# Side-chain complementarity between a nanobody and FliJ

A helical surface is a difficult thing to grip. It offers few deep pockets, and its nonpolar patches lie among flexible polar and charged side chains, whose burial costs hydration that a binder must repay. The target here is the flagellar protein FliJ from Ruthenibacterium, and the binder is a nanobody (VHH).

Target sequence: MKKFEFSLQKMQRYKQQILDKEKALLAALQNKRDRIQNQIAGLEAFLVEQSHELQARQAKGMSAAELAGHNFIVQNTRTRLEDLRLELLNAEKELEEQRKIVMQASQEVKSIDKLEEKQLEEYQLEASRAENEERMEMLTMTK

Starting nanobody: QVQLQESGGGLVQAGGSLRLSCAASGNILRLYGLGWYRQAPGKEREFVAAINTGGNTAYADSVKGRFTISRDNAKNTVYLQMNSLKPEDTAVYYCASADGLYWGQGTQVTVSS

The predicted pose of the binder on its target:
Amino acid sequence: MKKFEFSLQKMQRYKQQILDKEKALLAALQNKRDRIQNQIAGLEAFLVEQSHELQARQAKGMSAAELAGHNFIVQNTRTRLEDLRLELLNAEKELEEQRKIVMQASQEVKSIDKLEEKQLEEYQLEASRAENEERMEMLTMTK
Amino acid sequence: QVQLQESGGGLVQAGGSLRLSCAASGNILRLYGLGWYRQAPGKEREFVAAINTGGNTAYADSVKGRFTISRDNAKNTVYLQMNSLKPEDTAVYYCASADGLYWGQGTQVTVSS
Repeated sequence: MKKFEFSLQKMQRYKQQILDKEKALLAALQNKRDRIQNQIAGLEAFLVEQSHELQARQAKGMSAAELAGHNFIVQNTRTRLEDLRLELLNAEKELEEQRKIVMQASQEVKSIDKLEEKQLEEYQLEASRAENEERMEMLTMTK
Repeated sequence: QVQLQESGGGLVQAGGSLRLSCAASGNILRLYGLGWYRQAPGKEREFVAAINTGGNTAYADSVKGRFTISRDNAKNTVYLQMNSLKPEDTAVYYCASADGLYWGQGTQVTVSS
């Protein structure tokens, strides 16, 4: 009796390799999104601190030149934040698209795995039938 | 354009609690940190609490342990839970973006002794 061989074994291994690769890309995209979030959080914390410093300096008296310098820093930081927010939006779109790709790849692996289970069950049934036929032949030979 | 709308202010007895809400237009809590500021009559506006895009929080020393800031991204809303309120907490409370660019119109909180 032949040992079990899954007829689509090479395709099964290929689909699993694709799934693993897409999962690795998903993890990389999650890290990219997290780095951008951290950059935004850092600049926002900086702006909150600058607001407190401005308030304290105004209480002590502040020159027009000092105020203009503060406003320049705040304006530049807000421009950087706008760029980072656009990057975050794009990173989240990439992440969502990759989640869909991983879901599809996972479903394809599941489908092939189910086909393997079905072929294994049929193989096991055929093996049991062959064993029963051999036992019946032995019984008739011994009389 | 970001529009911020505060609600939940009112009159409360000392020791009481209030919850303020800040509803933001659009789907912006993923992109903007938000915070709460307050201004009592004749005083300068002061920082109360903030929550960044990653969910980390910061509090003024005067409110630590009494106030809790949180957010609900599905409702695009930030909350300020104010417990153990004192008369010195009386102020107009403003919701603002952490970058200082967008401000709500404010909601009055009055704590009677």

All structures and changes in binding described here are computational predictions, not experimental observations. Residues are numbered sequentially along each chain, without an antibody numbering scheme. Each design makes one replacement in the best nanobody so far, called the reference. The first reference is the starting sequence, which has no reliably modelled position on FliJ.

## Positions across the three CDR loops

As a result of T53D, in CDR2, predicted affinity toward the target is lost. The replacement trades a neutral hydroxyl for a negative charge, but neither form docks convincingly, so no contact accounts for the loss.

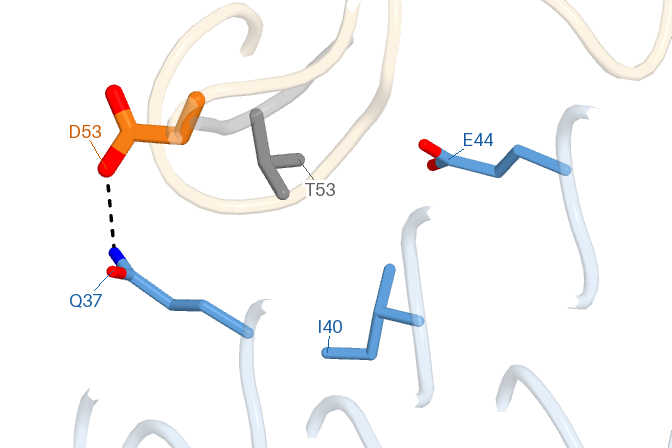
T53D near target Q37, I40 and E44, with the old side chain in gray, the new one in orange and target residues in blue. In every panel, a dashed line is a polar contact in that particular model; a bond that most other predictions lack is treated as absent in the text.

Against the target, Y32N in CDR1 makes for a worse predicted binder. A small amide takes the place of a broad aromatic ring, and the complex is uncertain with either.

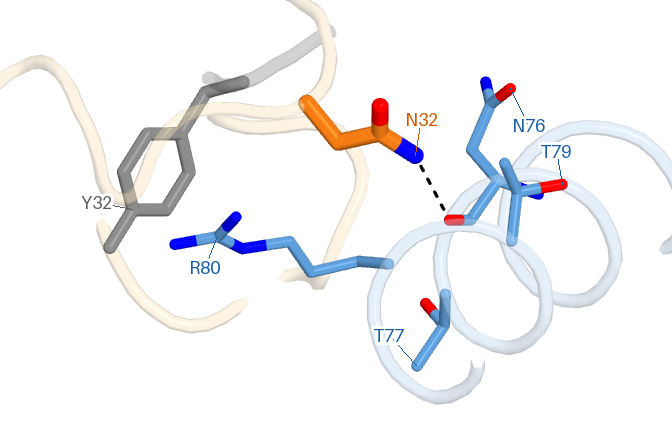
Y32N with target N76, T77, T79 and R80, the old binder laid onto the new pose.

The Y32R variant is also expected to bind less tightly than the reference. Arginine restores bulk and adds charge without settling the binding mode. Together with Y32N, this suggests that the ring supplies something besides size or polarity.

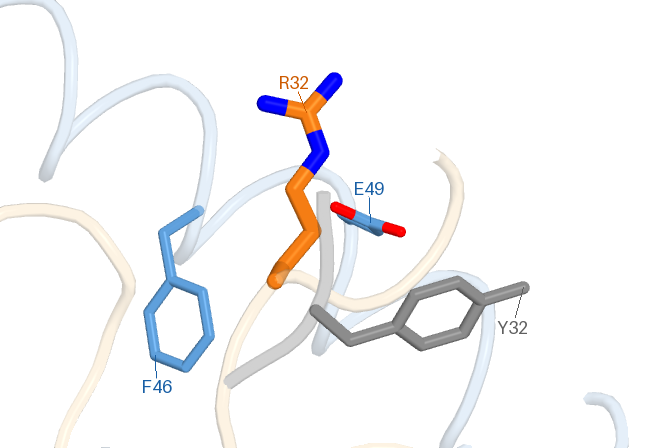
Y32R with target F46 and E49, the old binder laid onto the new pose.

The L31F variant, changed at the adjacent CDR1 position, is predicted to bind less avidly than the reference. Phenylalanine is hydrophobic like leucine but larger and more rigid; without a dependable complex, a poorer fit remains conjecture.

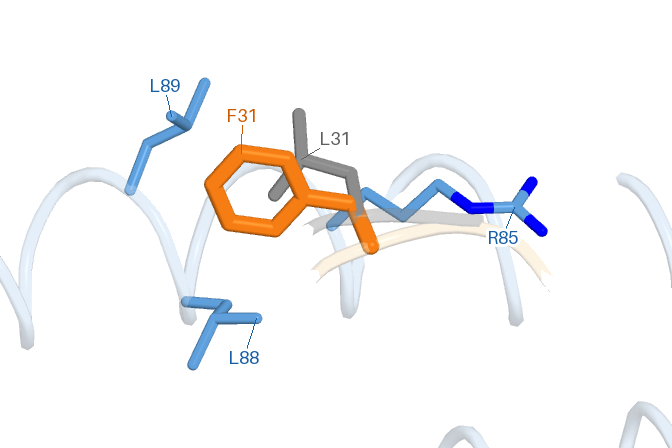
L31F beside target R85, L88 and L89.

With L101D, in CDR3, computed affinity is lost. A carboxylate is costlier to bury than a nonpolar side chain, although the docking is too uncertain to show whether that is the cause.

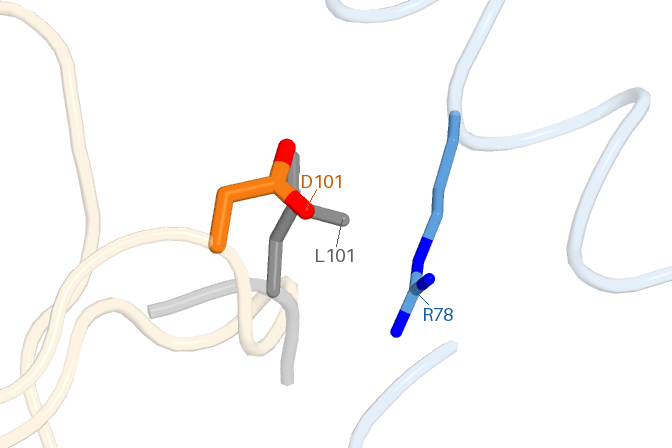
L101D beside target R78.

L31V makes for an essentially unchanged binder in the model, and the reference keeps its leucine. The orientation remains unresolved, but the contrast with L31F suggests that this position tolerates a smaller aliphatic group better than an aromatic one.

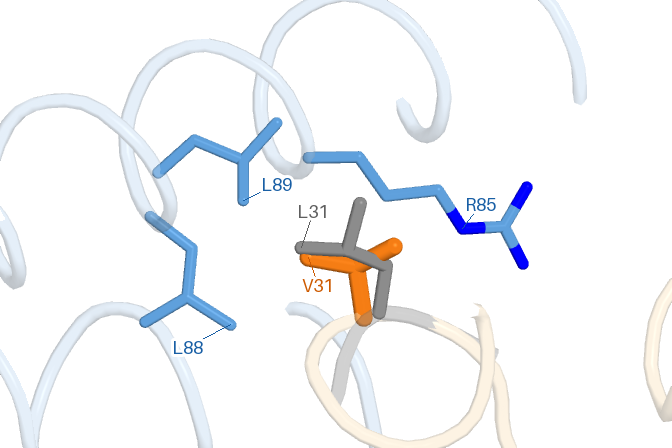
L31V beside target R85, L88 and L89.

The G54N variant, in CDR2, is expected to bind more tightly than the reference. The nanobody now takes up a well-defined position, with its N54 hydrogen-bonded to target N38. An amide can both donate and accept hydrogen bonds, so it plausibly provides an anchor that glycine cannot. G54N is carried forward.

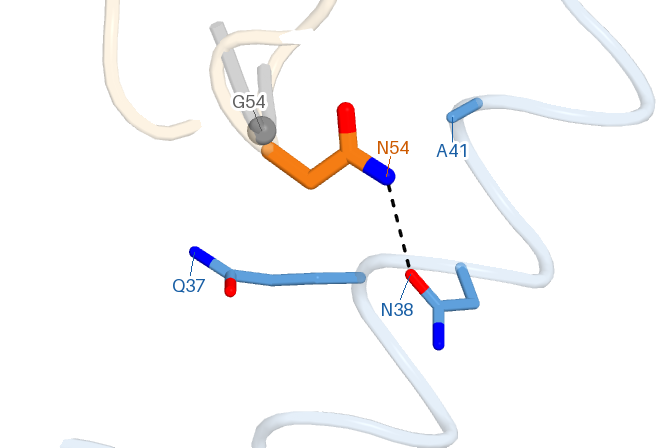
G54N among target Q37, N38 and A41.

## CDR3 and CDR1 at target R78, R85 and E44

The D99E variant, in CDR3, is predicted to bind far less avidly than the new reference. Binder D99 forms a salt bridge with target R85 and a backbone hydrogen bond to target R78; with glutamate, the complex is no longer well defined. Since the charge is preserved, the extra methylene probably upsets the geometry of this pairing.

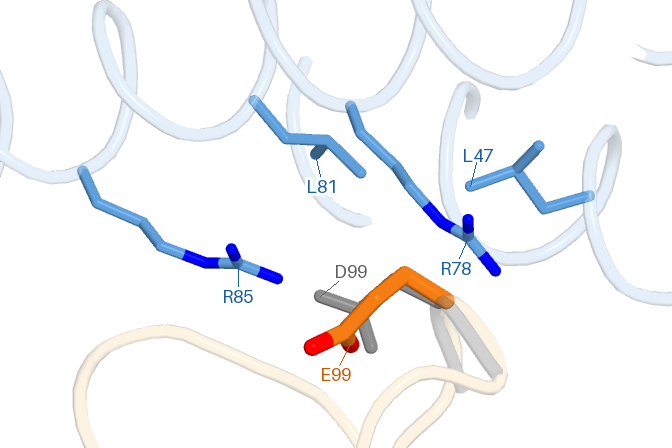
D99E with target L47, R78, L81 and R85, the variant laid onto the earlier design's pose.

As a result of D99F, much predicted affinity is lost. Phenylalanine cannot form the salt bridge to target R85, and the docking again becomes unreliable. The position appears to need both the charge and the short reach of aspartate.

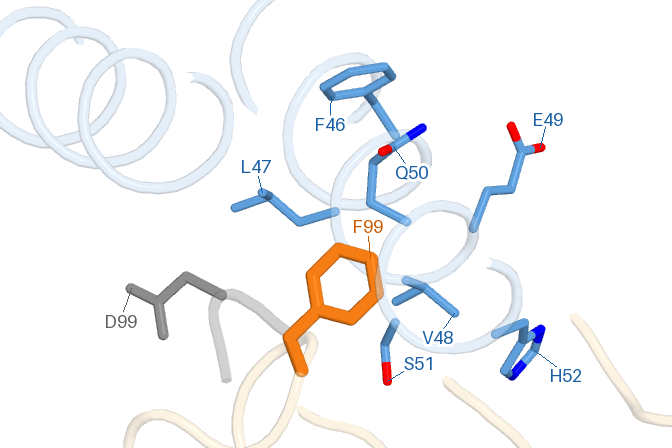
D99F with target residues F46 through H52, the variant laid onto the earlier design's pose.

G33R, in CDR1, makes for a far worse predicted binder. The backbone of binder G33 hydrogen-bonds to target E44, whereas the arginine variant has no settled placement. Although arginine complements glutamate in charge, so close a backbone approach may leave no room for it.

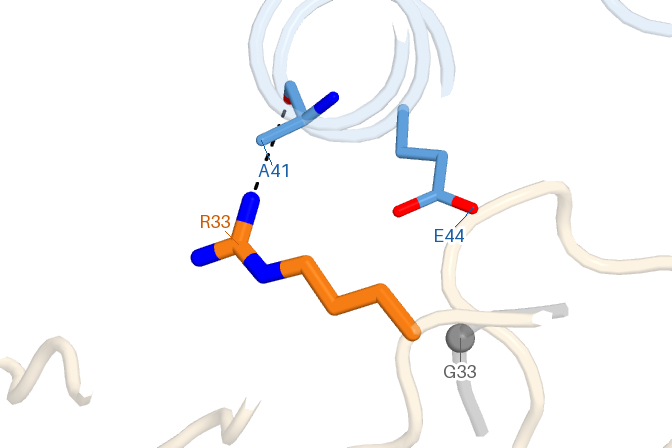
G33R beside target A41 and E44.

The Y32K variant is expected to bind far less tightly than the reference. Binder Y32 lies against target R85, and the defined complex disappears with lysine. An aromatic face is a good partner for arginine, while another positive charge would tend to repel it, which may also bear on Y32R.

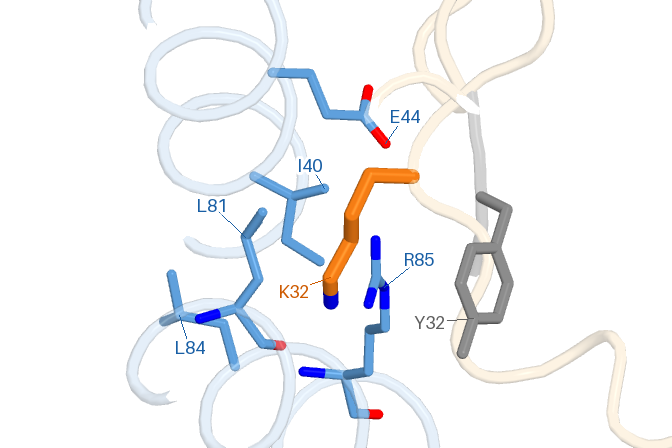
Y32K with target I40, E44, L81, L84 and R85, the variant laid onto the earlier design's pose.

## CDR2 and CDR1 around target E44

The A58I variant, in CDR2, is predicted to bind far more avidly than the reference. Alanine makes no consistent contact, but isoleucine reaches target A45, a small nonpolar residue that can be covered at little cost in hydration. Binder N52 also comes to rest against target E44, and binder T53 gains a hydrogen bond to it, suggesting that the whole loop seats better. In hindsight, T53D may have brought like charges together here. A58I joins G54N in the reference.

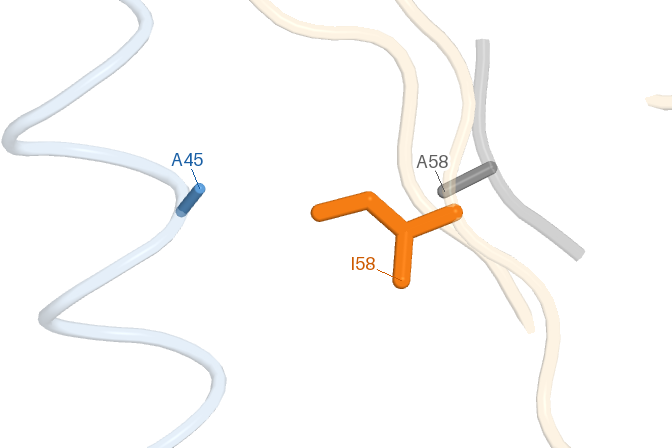
A58I beside target A45.

As a result of Y32G, computed affinity falls sharply. Glycine removes the ring that rests on target R85, and the binding mode becomes uncertain. Because this replacement adds no charge, loss of the aromatic surface is the simplest explanation common to all the position 32 variants.

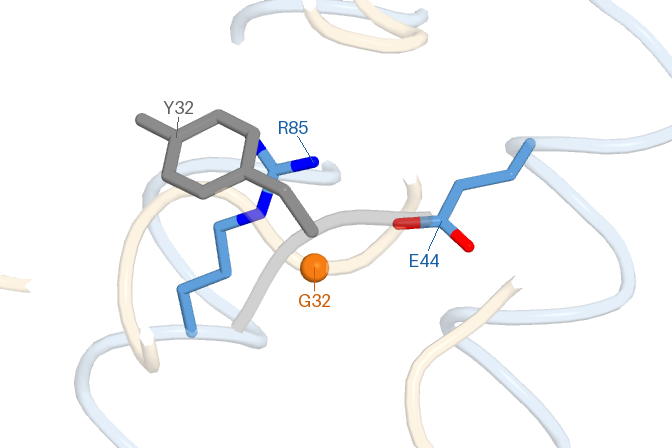
Y32G near target E44 and R85.

N52V, in CDR2, makes for a better predicted binder. Valine touches target A41 and E44 just as asparagine does, so new partners do not explain the gain. A nonpolar group probably suits the methyl of A41 and the aliphatic stem of E44 better than an amide that must shed water. N52V enters the reference.

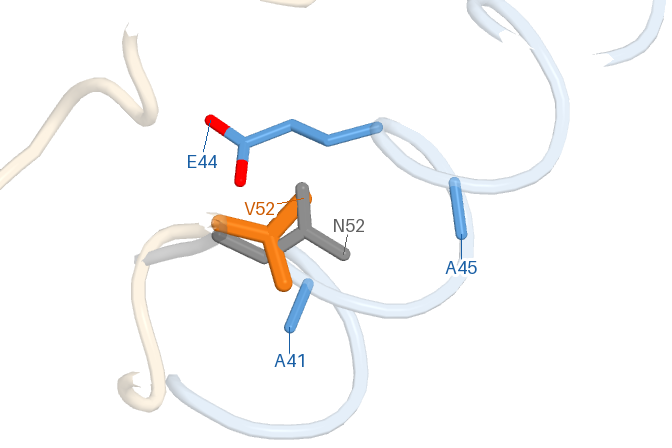
N52V beside target A41, E44 and A45.

The N54K variant is expected to bind less tightly than the reference. Binder N54 here nestles against target Q37 and A41 while hydrogen-bonding to N38. Lysine keeps the hydrogen bond and the A41 contact, but leans on N38 in place of Q37. A compact, neutral amide seems to fit better than a long, charged chain, and asparagine stays.

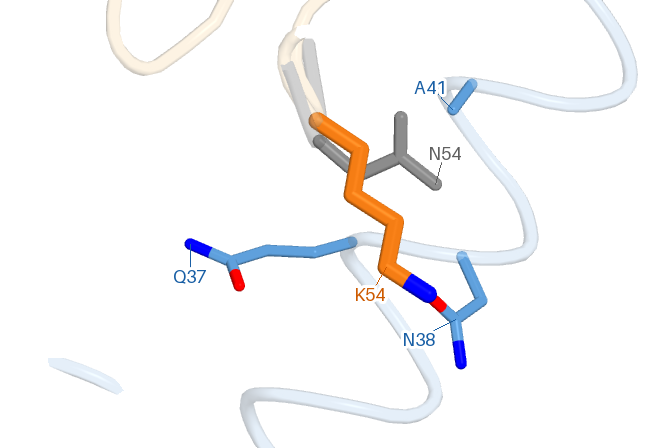
N54K among target Q37, N38 and A41.

## The assembled interface

The best design overall combines N52V, G54N and A58I, all in CDR2. It is predicted to bind far better than the starting nanobody, through a confidently modelled interface.

Final nanobody: QVQLQESGGGLVQAGGSLRLSCAASGNILRLYGLGWYRQAPGKEREFVAAIVTNGNTIYADSVKGRFTISRDNAKNTVYLQMNSLKPEDTAVYYCASADGLYWGQGTQVTVSS

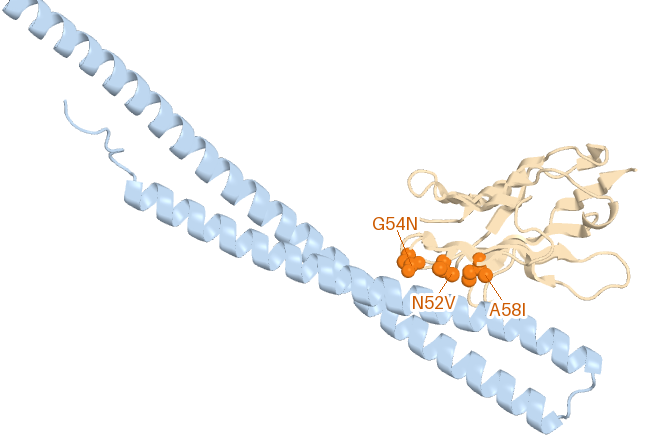
The whole final complex, with the target in pale blue, the binder in pale orange and side chains that differ from the start as orange spheres.

Along the helix bearing target N38 to A45, the predictions favor aliphatic side chains at binder positions 52 and 58, covering target A41 and A45, and a neutral amide at 54 for target N38. Target E44 is met by hydrogen bonds from binder T53 and the backbone of G33, with binder A98 alongside. Farther along, the nanobody's framework residues F47 and R45 contact target V48 and Q55, respectively, though neither was varied.

On the helix bearing target R85, the predictions favor a short acid at binder position 99 and tyrosine at 32, both engaging that arginine. Binder position 31 suits an aliphatic residue, with leucine touching target R85, L88 and L89, and binder L101 rests against target R78. Binder R30, also untested, forms a salt bridge with target E92.

The predictions argue against lengthening or removing the acid at binder position 99, losing the ring at 32, or placing phenylalanine at 31, arginine at 33, lysine at 54 or aspartate at 53 or 101. In these models, a nearby opposite charge is not enough: FliJ favors close nonpolar contact and polar groups of the appropriate reach.